User: What surface does this minibinder cover on its target, the flagellin modification protein FlmC from Pseudomonadota?

Target: MSYKVFIQARMSSNRLPGKVLMPFGGKPIIRHVVDAARLDRAVVLTSLEPSDDPLVAYLKAEGITYFRGSLNDVYGRFCDAINHYNLTWVMRICADSPLIPAHLLRAMENIERGDADIITNVHPRSFPKGHSVEIIRAQTMLDVSDDQLTDADREHVTPYFYRNADRFKIISVTQPTDMSDQDMAVDTREDYDRLNSMSGTKILYDPARWEVS

Starting binder: GKLMKIFKIVEEMIKEVDELYKYIMRYAMFKVKQIFKVRDDSDIMEELLEELKEFLEVVDEQMEKEGIKNGKMKELIELVKEILEEIREEKE

A model of the two together, with the target as the first chain:
């Protein structure tokens, strides 16, 4: 069963351009996320736009696997990468969460998938913003026809599935401590400053207490 | 003019800075080239210069926190601010 962790990233952020390469505790934000995902599992999904050439240069120099596709059709980029690597499952995480703990990813990977389409900690939310982990059956993504996806679905990938939840087998992961009001993603300069001050902090989750439904 | 000075400073910094900051400054170079392409459209030019200024200010603050001193970064930010001021004065 072939599996990769897709880390979607672009330099053309609206509120903090170039953020994925900005230093965070002595290494770029994207490197923290790759390290959490593991080098041998991670694929950074980025765009073909020239704005992403500096990111690709960094990834090449560091031996980090990357895949380039459409800037705005992130859904299509996922599908193209799935086909390129002949994958059966993908984990989706975003590049803007430099404090995402590796043990969160490992615990999500260990959940029995069975015939599920998606295993997710965002439907409903109980984890901080930015610590979203979505494990998606590759064929489930590939089977959605182009005319079923809105532009927002193409950009954000998973809203289609949650909007149509009655059509999909979704395993939901929640924790008893509701942290859904906490923001661990770098979106603005203020986020960057706040989270960078925490760059030595270990965030610990307790999978033994999670509800898997 | 000032845009060409900015280009040269970024080009020099790419050669001088440590590995991570080289890739960061390559992104700055991308923005500078983008600004050159739109220099006849003052609204788009202003927007891109604001983006470049904020990016450079964040990078400068992090370089200072790490004890990396580079006077060219200060000069670069000042030149960007000067162009922004000129654009805004012309829009009156």
């Amino acid at each position: 069963m072939s599996y990769k962790v897709f880390i979607q990233a672009r330099m053309s952020s609206n509120r903090l351009p170039g953020k994925v390469l900005m230093p965070f505790g002595g290494k770029p934000i994207i490197r923290h996320v790759v390290d959490a995902a593991r080098l041998d599992r991670a694929v950074v999904l980025t765009s073909l736009e020239p704005s992403d050439d500096p990111l690709v240069a960094y990834l090449k120099a560091e031996g980090i696997t990357y895949f380039r596709g459409s800037l705005n059709d992130v859904y299509g980029r996922f599908c193209d990468a799935i086909n390129h690597y002949n994958l059966t499952w993908v984990m989706r995480i975003c590049a803007d969460s430099p404090l995402i703990p590796a043990h969160l990813l490992r615990a999500m990977e260990n959940i029995e998938r069975g015939d599920a389409d998606i295993i997710t900690n965002v439907h409903p939310r109980s984890f901080p913003k930015g610590h979203s982990v979505e494990i998606i059956r590759a064929q489930t993504m590939l089977d959605v026809s182009d005319d079923q996806l809105t532009d927002a679905d193409r950009e954000h990938v998973t809203p289609y599935f949650y909007r149509n939840a009655d059509r999909f087998k979704i395993i939901s992961v929640t924790q008893p401590t509701d942290m859904s009001d906490q923001d661990m993603a770098v979106d603005t300069r203020e986020d960057y400053d706040r989270l960078n001050s925490m760059s030595g902090t270990k965030i610990l989750y307790d999978p033994a207490r999670w509800e898997v439904s | 003019g000032k845009l060409m000075k900015i280009f040269k400073i970024v080009e020099e910094m790419i050669k001088e800075v440590d590995e991570l900051y080289k890739y960061i400054m390559r992104y700055a170079m991308f923005k500078v080239k983008q600004i050159f392409k739109v220099r006849d459209d003052s609204d788009i030019m202003e927007e891109l210069l604001e983006e470049l200024k904020e990016f450079l200010e964040v990078v400068d603050e992090q370089m200072e926190k790490e004890g990396i001193k580079n006077g060219k970064m200060k000069e670069l930010i000042e030149l960007v601010k000067e162009i922004l001021e000129e654009i805004r004065e012309e829009k009156e």

Advisor: It covers a largely nonpolar patch running from target Pro50 and Pro54 across Met11, Pro17 and Met22 to Tyr192, with charged Arg189 and Asp193 at one edge. The binder lays its second and third helices over it. All structures and binding effects here are computed predictions, not measurements.

User: Should Y21H be considered a downgrade from the starting design?

Advisor: Yes, a predicted downgrade, so it is dropped. Binder Tyr21, on helix 2, rests against target Pro23, while histidine finds no lasting partner. Nearby, binder Ile24 and Arg26 lose target Leu21 and Pro54, and new contacts along helix 3 apparently do not compensate.

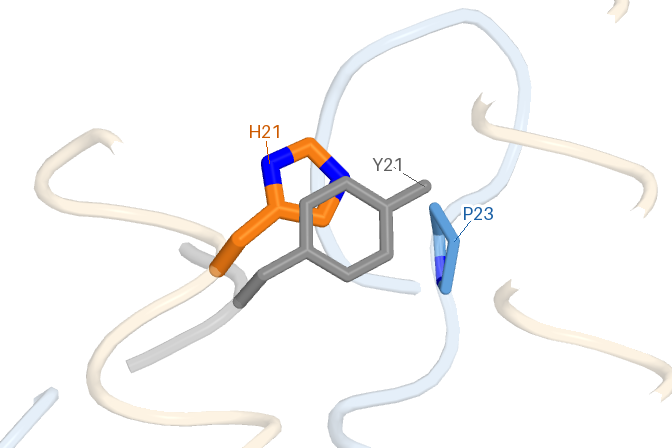
Y21H beside target Pro23, with the old side chain gray, the new one orange and target residues blue. These views use one predicted model apiece and draw its polar contacts as dashes; the discussion ignores those that don't recur across predictions.

User: Does F30P improve binding?

Advisor: No, it is a large predicted regression. Binder Phe30 lies against target Pro50 and Ser51, and with proline the binder cannot be placed reliably. Proline removes both the aromatic ring and a backbone hydrogen bond donor, so it may distort this part of helix 2.

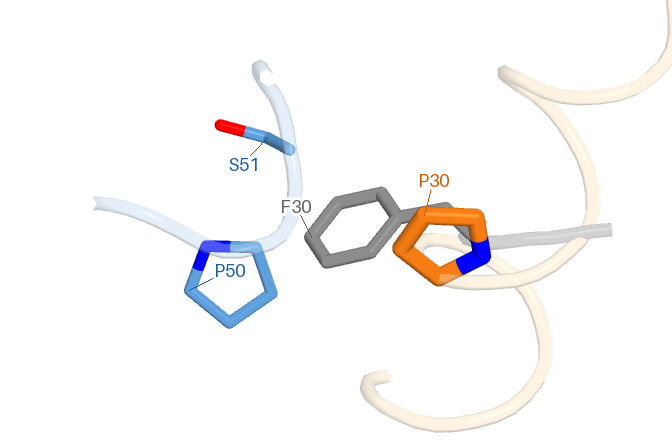
F30P with target Pro50 and Ser51.

User: Suppose I claim that the E61D candidate binds better than the starting design. Do you agree?

Advisor: I agree, it is predicted to bind better and becomes the best design so far. The contacts do not readily explain why. Shortening this helix 3 side chain loses a salt bridge to target Arg189 and leaves a negative charge near target Asp193. Elsewhere, binder Val59 gains target Met22, while binder Glu51 leaves target Pro17.

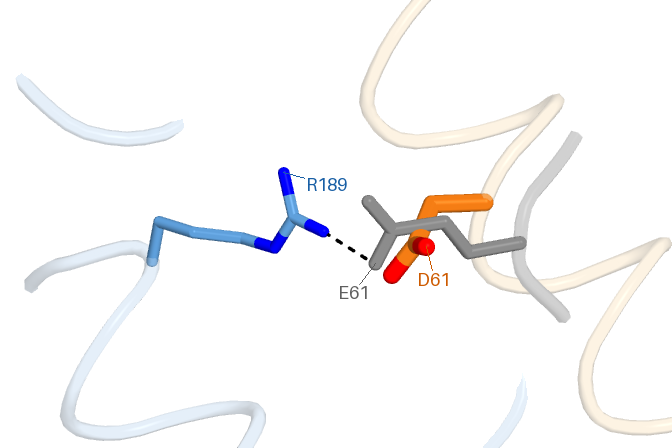
E61D with target Arg189.

User: Does binding survive the addition of V58F intact?

Advisor: Yes, and predicted binding improves greatly, so V58F is carried forward with E61D. Binder Val58, on helix 3, touches target Met22 and Arg189. Phenylalanine keeps both and also reaches target Leu16 and Tyr192. The larger nonpolar side chain probably fills this space better, outweighing losses such as the hydrogen bond from binder Gln62 to target Asn196.

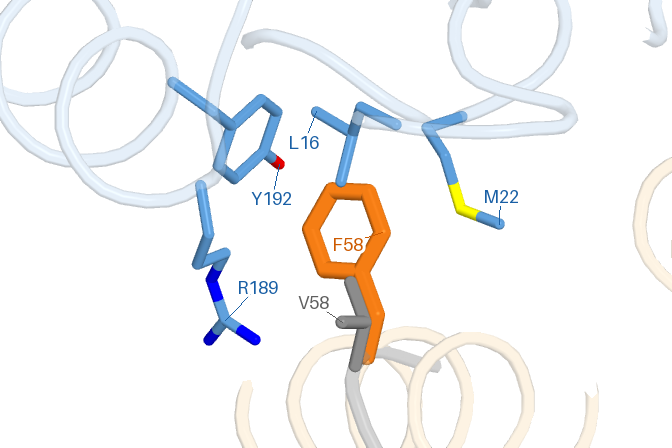
V58F among target Leu16, Met22, Arg189 and Tyr192.

User: Does F30D favour binding or disfavour it?

Advisor: It disfavours binding in the prediction, so binder Phe30 stays. Aspartate keeps the contact with target Ser51 but loses Pro50. A short, charged group is probably a poor replacement for a ring against that nonpolar proline.

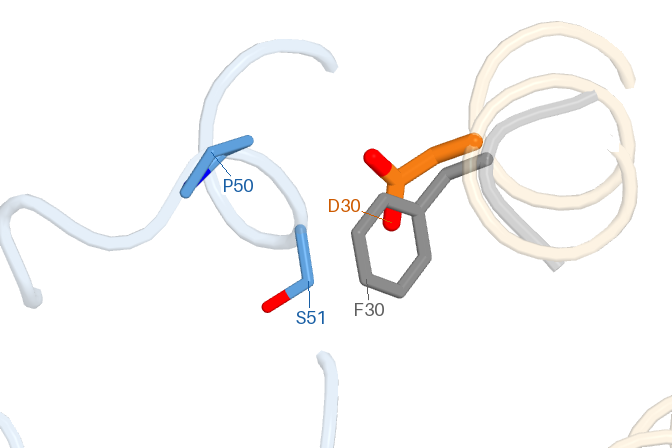
F30D with target Pro50 and Ser51.

User: Is Y23N a step down from the best design so far?

Advisor: No, it is computed to be essentially a lateral move and is not kept. Binder Tyr23, on helix 2, sits against target Ala57 and Tyr58, whereas asparagine meets target Pro54 and Tyr58. The aromatic ring seems dispensable here.

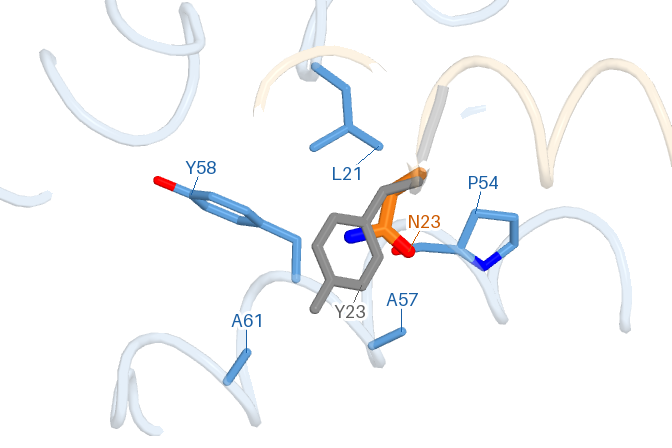
Y23N with target Leu21, Pro54, Ala57, Tyr58 and Ala61.

User: Does the F30H candidate represent an improvement?

Advisor: No, predicted binding is neither better nor worse, and binder Phe30 remains. Histidine covers target Pro50 and Ser51 as phenylalanine does. Set beside the aspartate result, this suggests that a flat ring suits the spot, even a fairly polar one.

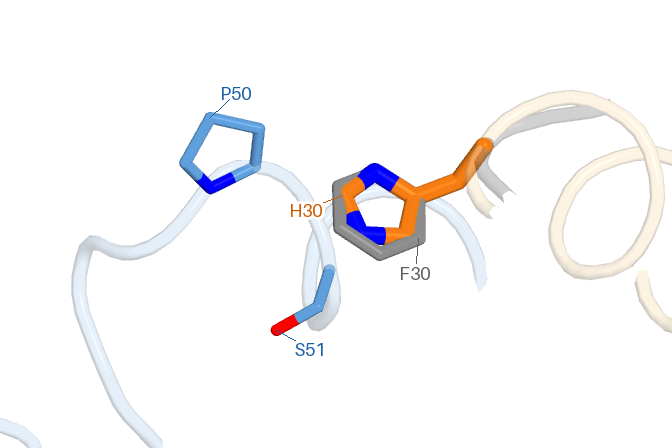
F30H with target Pro50 and Ser51.

User: E66H makes a better binder than the best design so far: agree or disagree?

Advisor: Disagree; it is modelled as about equal and is set aside. Binder Glu66, on helix 3, only grazes target Pro23, and histidine merely brushes target Pro23 and Gly26. The position is probably too peripheral for this swap to matter.

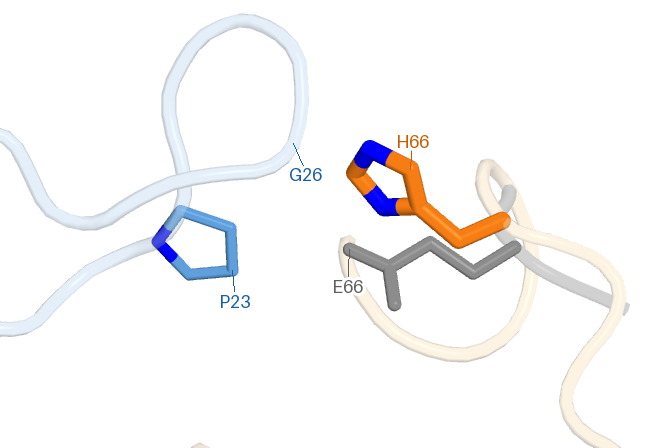
E66H with target Pro23 and Gly26.

User: Does binding hold up under Y27A?

Advisor: No, it is predicted to weaken sharply, and the substitution is rejected. Binder Tyr27 extends from helix 2 to target Met11, Pro17, Ser51 and Pro54. Alanine reaches only Pro54, probably leaving a gap in the middle of the interface.

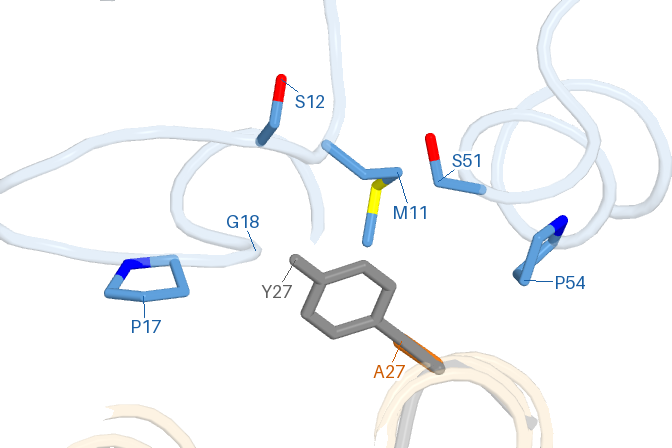
Y27A with target Met11, Ser12, Pro17, Gly18, Ser51 and Pro54.

User: Does Y27F/F30Y work for binding or against it?

Advisor: For it, according to the prediction, and the pair joins V58F/E61D in the best design so far. Binder Phe27 keeps target Met11, Pro17 and Pro54 and trades Ser51 for Gly18. Binder Tyr30 preserves the packing against target Pro50 and Ser51. Removing a hydroxyl may suit the nonpolar surroundings of position 27, but the substitutions arrive together, so neither can take the credit.

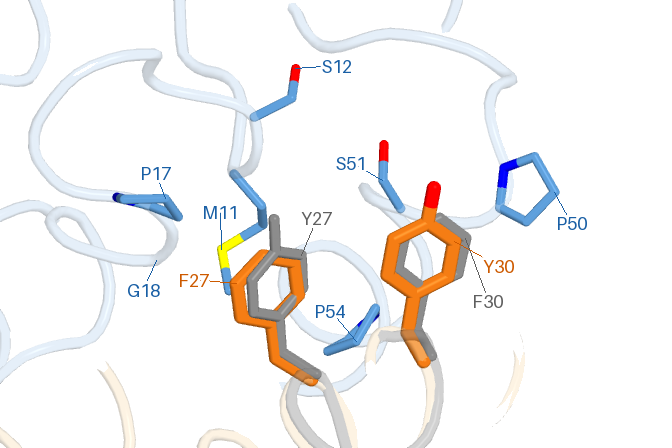
Y27F/F30Y with target residues including Met11, Pro17, Gly18, Pro50, Ser51 and Pro54.

User: Would E54I count as a downgrade from that design?

Advisor: Yes, a computed downgrade, so binder Glu54 stays. This helix 3 glutamate has no persistent contact with the target, and isoleucine only skims target Arg15 and Pro17. It may be unfavourable to put a nonpolar group where it remains mostly exposed, though the contacts do not settle the cause.

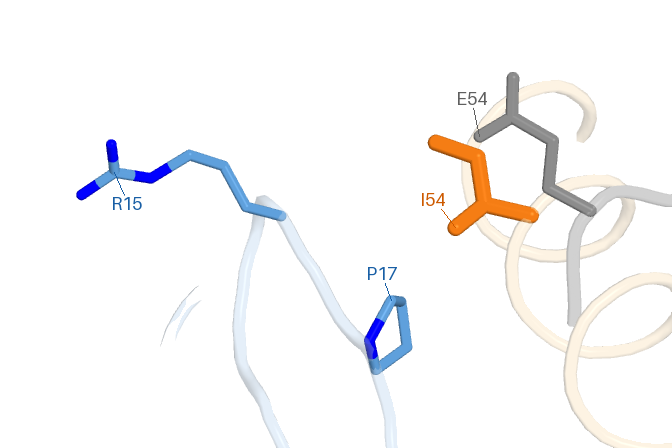
E54I with target Arg15 and Pro17.

User: Is Y23P/I24V an improvement?

Advisor: No, expected binding is about the same, and the pair is not adopted. Binder Pro23 keeps target Tyr58 and exchanges Ala57 for Leu21, while binder Val24 meets target Leu21 and Met22 as isoleucine does. Proline may be tolerated here because it lies earlier in helix 2 than position 30.

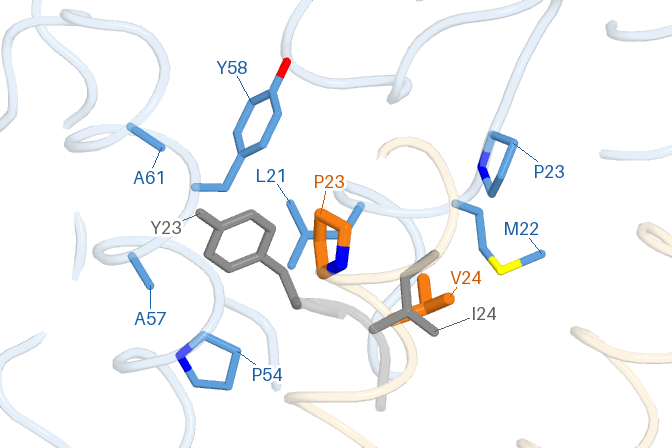
Y23P/I24V with target residues including Leu21, Met22, Ala57 and Tyr58.

User: Say I claim that Y23H/I24V beats the best design so far. Would you agree?

Advisor: I would disagree; the two are about equal in predicted binding, so this pair is also left out. Binder His23 retains target Ala57 and Tyr58 and adds a hydrogen bond to the latter's backbone. Binder Val24 again touches target Leu21 and Met22. An extra hydrogen bond need not bring a gain, perhaps because it replaces bonds to water.

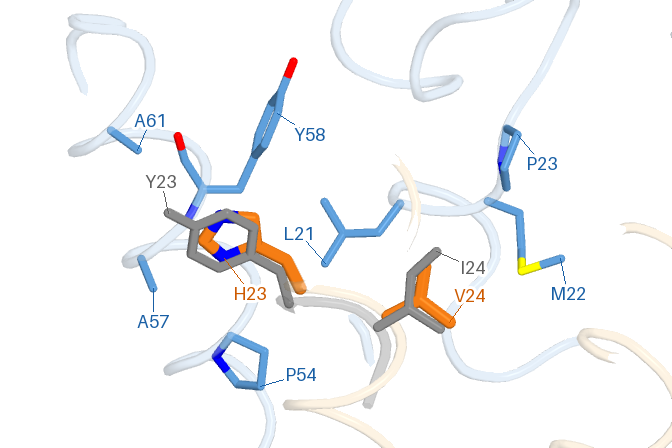
Y23H/I24V with target residues including Leu21, Met22, Ala57 and Tyr58.

User: Does binding come through F27Q intact?

Advisor: No, modelled binding weakens greatly, and binder Phe27 is retained. Its ring nestles among target Met11, Pro17, Gly18 and Pro54, whereas the glutamine candidate yields no trustworthy bound arrangement. A flexible, polar amide presumably cannot replace that broad nonpolar face.

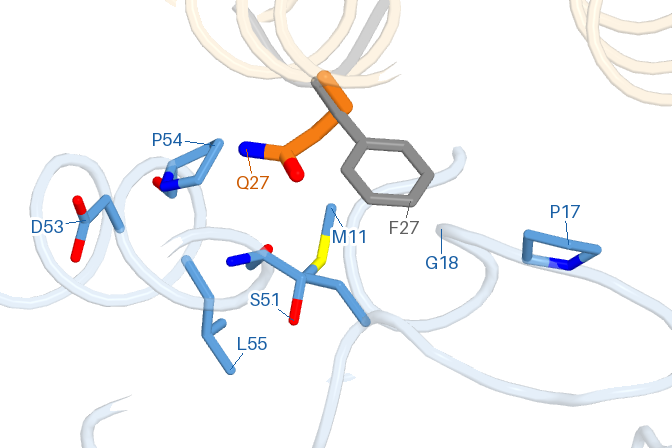
F27Q laid onto the earlier design's pose, with target residues including Met11, Pro17, Gly18 and Pro54.

User: Is F58L favourable or unfavourable for binding?

Advisor: Neither, it seems from the prediction, so binder Phe58 stays. Leucine reaches the same target residues, Leu16, Met22, Arg189 and Tyr192, and a salt bridge appears between binder Lys65 and target Asp193. Position 58 seems to need more nonpolar bulk than valine offers, but not necessarily a ring.

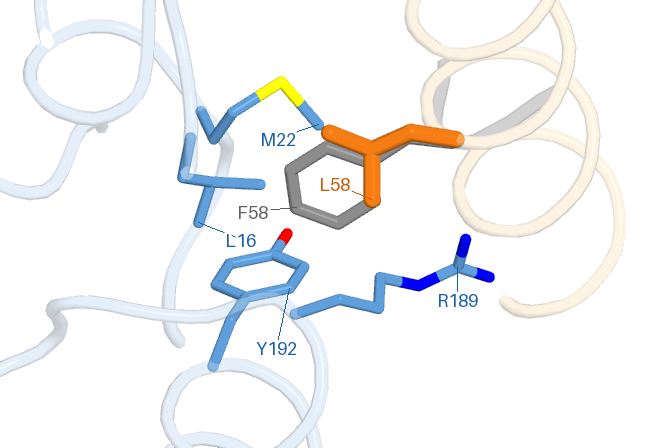
F58L among target Leu16, Met22, Arg189 and Tyr192.

User: Should I regard D61E as a downgrade?

Advisor: No, it is predicted to be a sideways move, and binder Asp61 is kept. In this background either acid forms a salt bridge with target Arg189. The earlier advantage of aspartate may therefore depend on the surrounding residues, which have since changed.

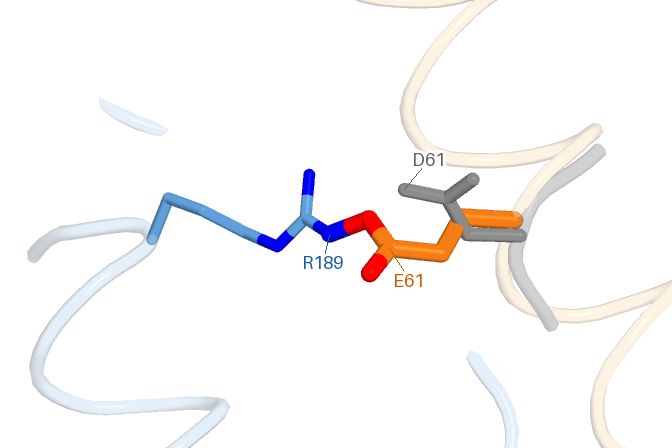
D61E with target Arg189.

User: Does K31L bring an improvement in binding?

Advisor: No, computed binding is neither better nor worse, so it is not taken up. Binder Lys31 only brushes target Pro17, and leucine makes no consistent contact, although binder Glu51 now meets that proline. The added nonpolar surface appears to have nothing to rest against.

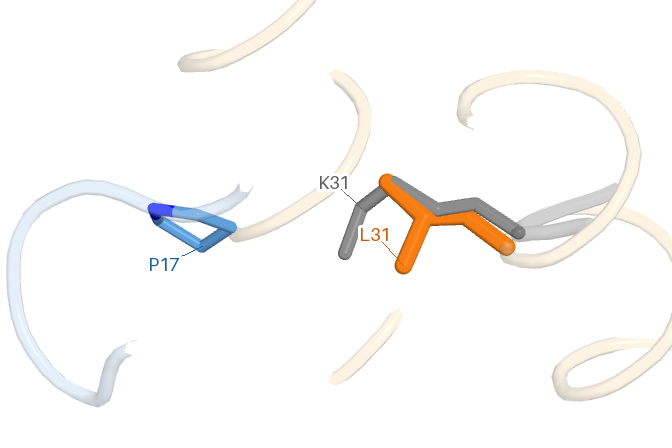
K31L with target Pro17.

User: Which design is best overall?

Advisor: The one carrying Y27F/F30Y/V58F/E61D. It is predicted to bind far better than the start, and its interface is modelled with confidence.

Final binder: GKLMKIFKIVEEMIKEVDELYKYIMRFAMYKVKQIFKVRDDSDIMEELLEELKEFLEFVDDQMEKEGIKNGKMKELIELVKEILEEIREEKE

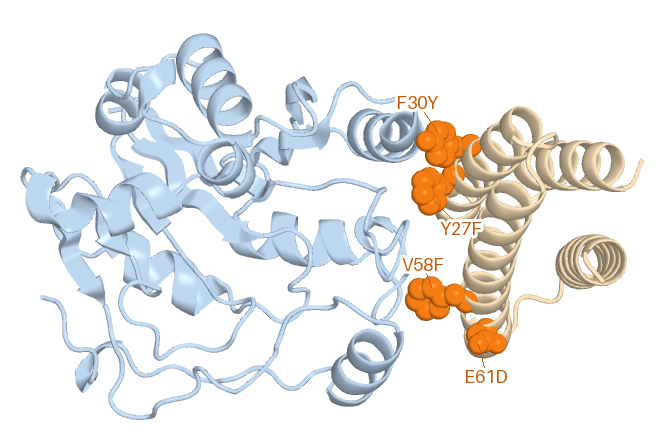
The whole final complex, with the target pale blue, the binder pale orange and the side chains that differ from the start as orange spheres.

User: What does this target want from a binder?

Advisor: The predictions favour a substantial nonpolar anchor on each contacting helix. Binder position 27 wants an aromatic ring against target Met11, Pro17 and Pro54. Binder position 58 wants phenylalanine or leucine among target Leu16, Met22, Arg189 and Tyr192. In support, they favour a flat ring at binder position 30, over target Pro50 and Ser51, and tyrosine over histidine at binder position 21. Either acid serves at position 61 in the final binder, opposite target Arg189, while binder positions 23, 24, 31 and 66 accept the substitutions tried without gain.

On the binder, the predictions argue against alanine or glutamine at 27, proline or aspartate at 30, a side chain as small as valine at 58, and isoleucine at 54, where it finds little target surface to cover.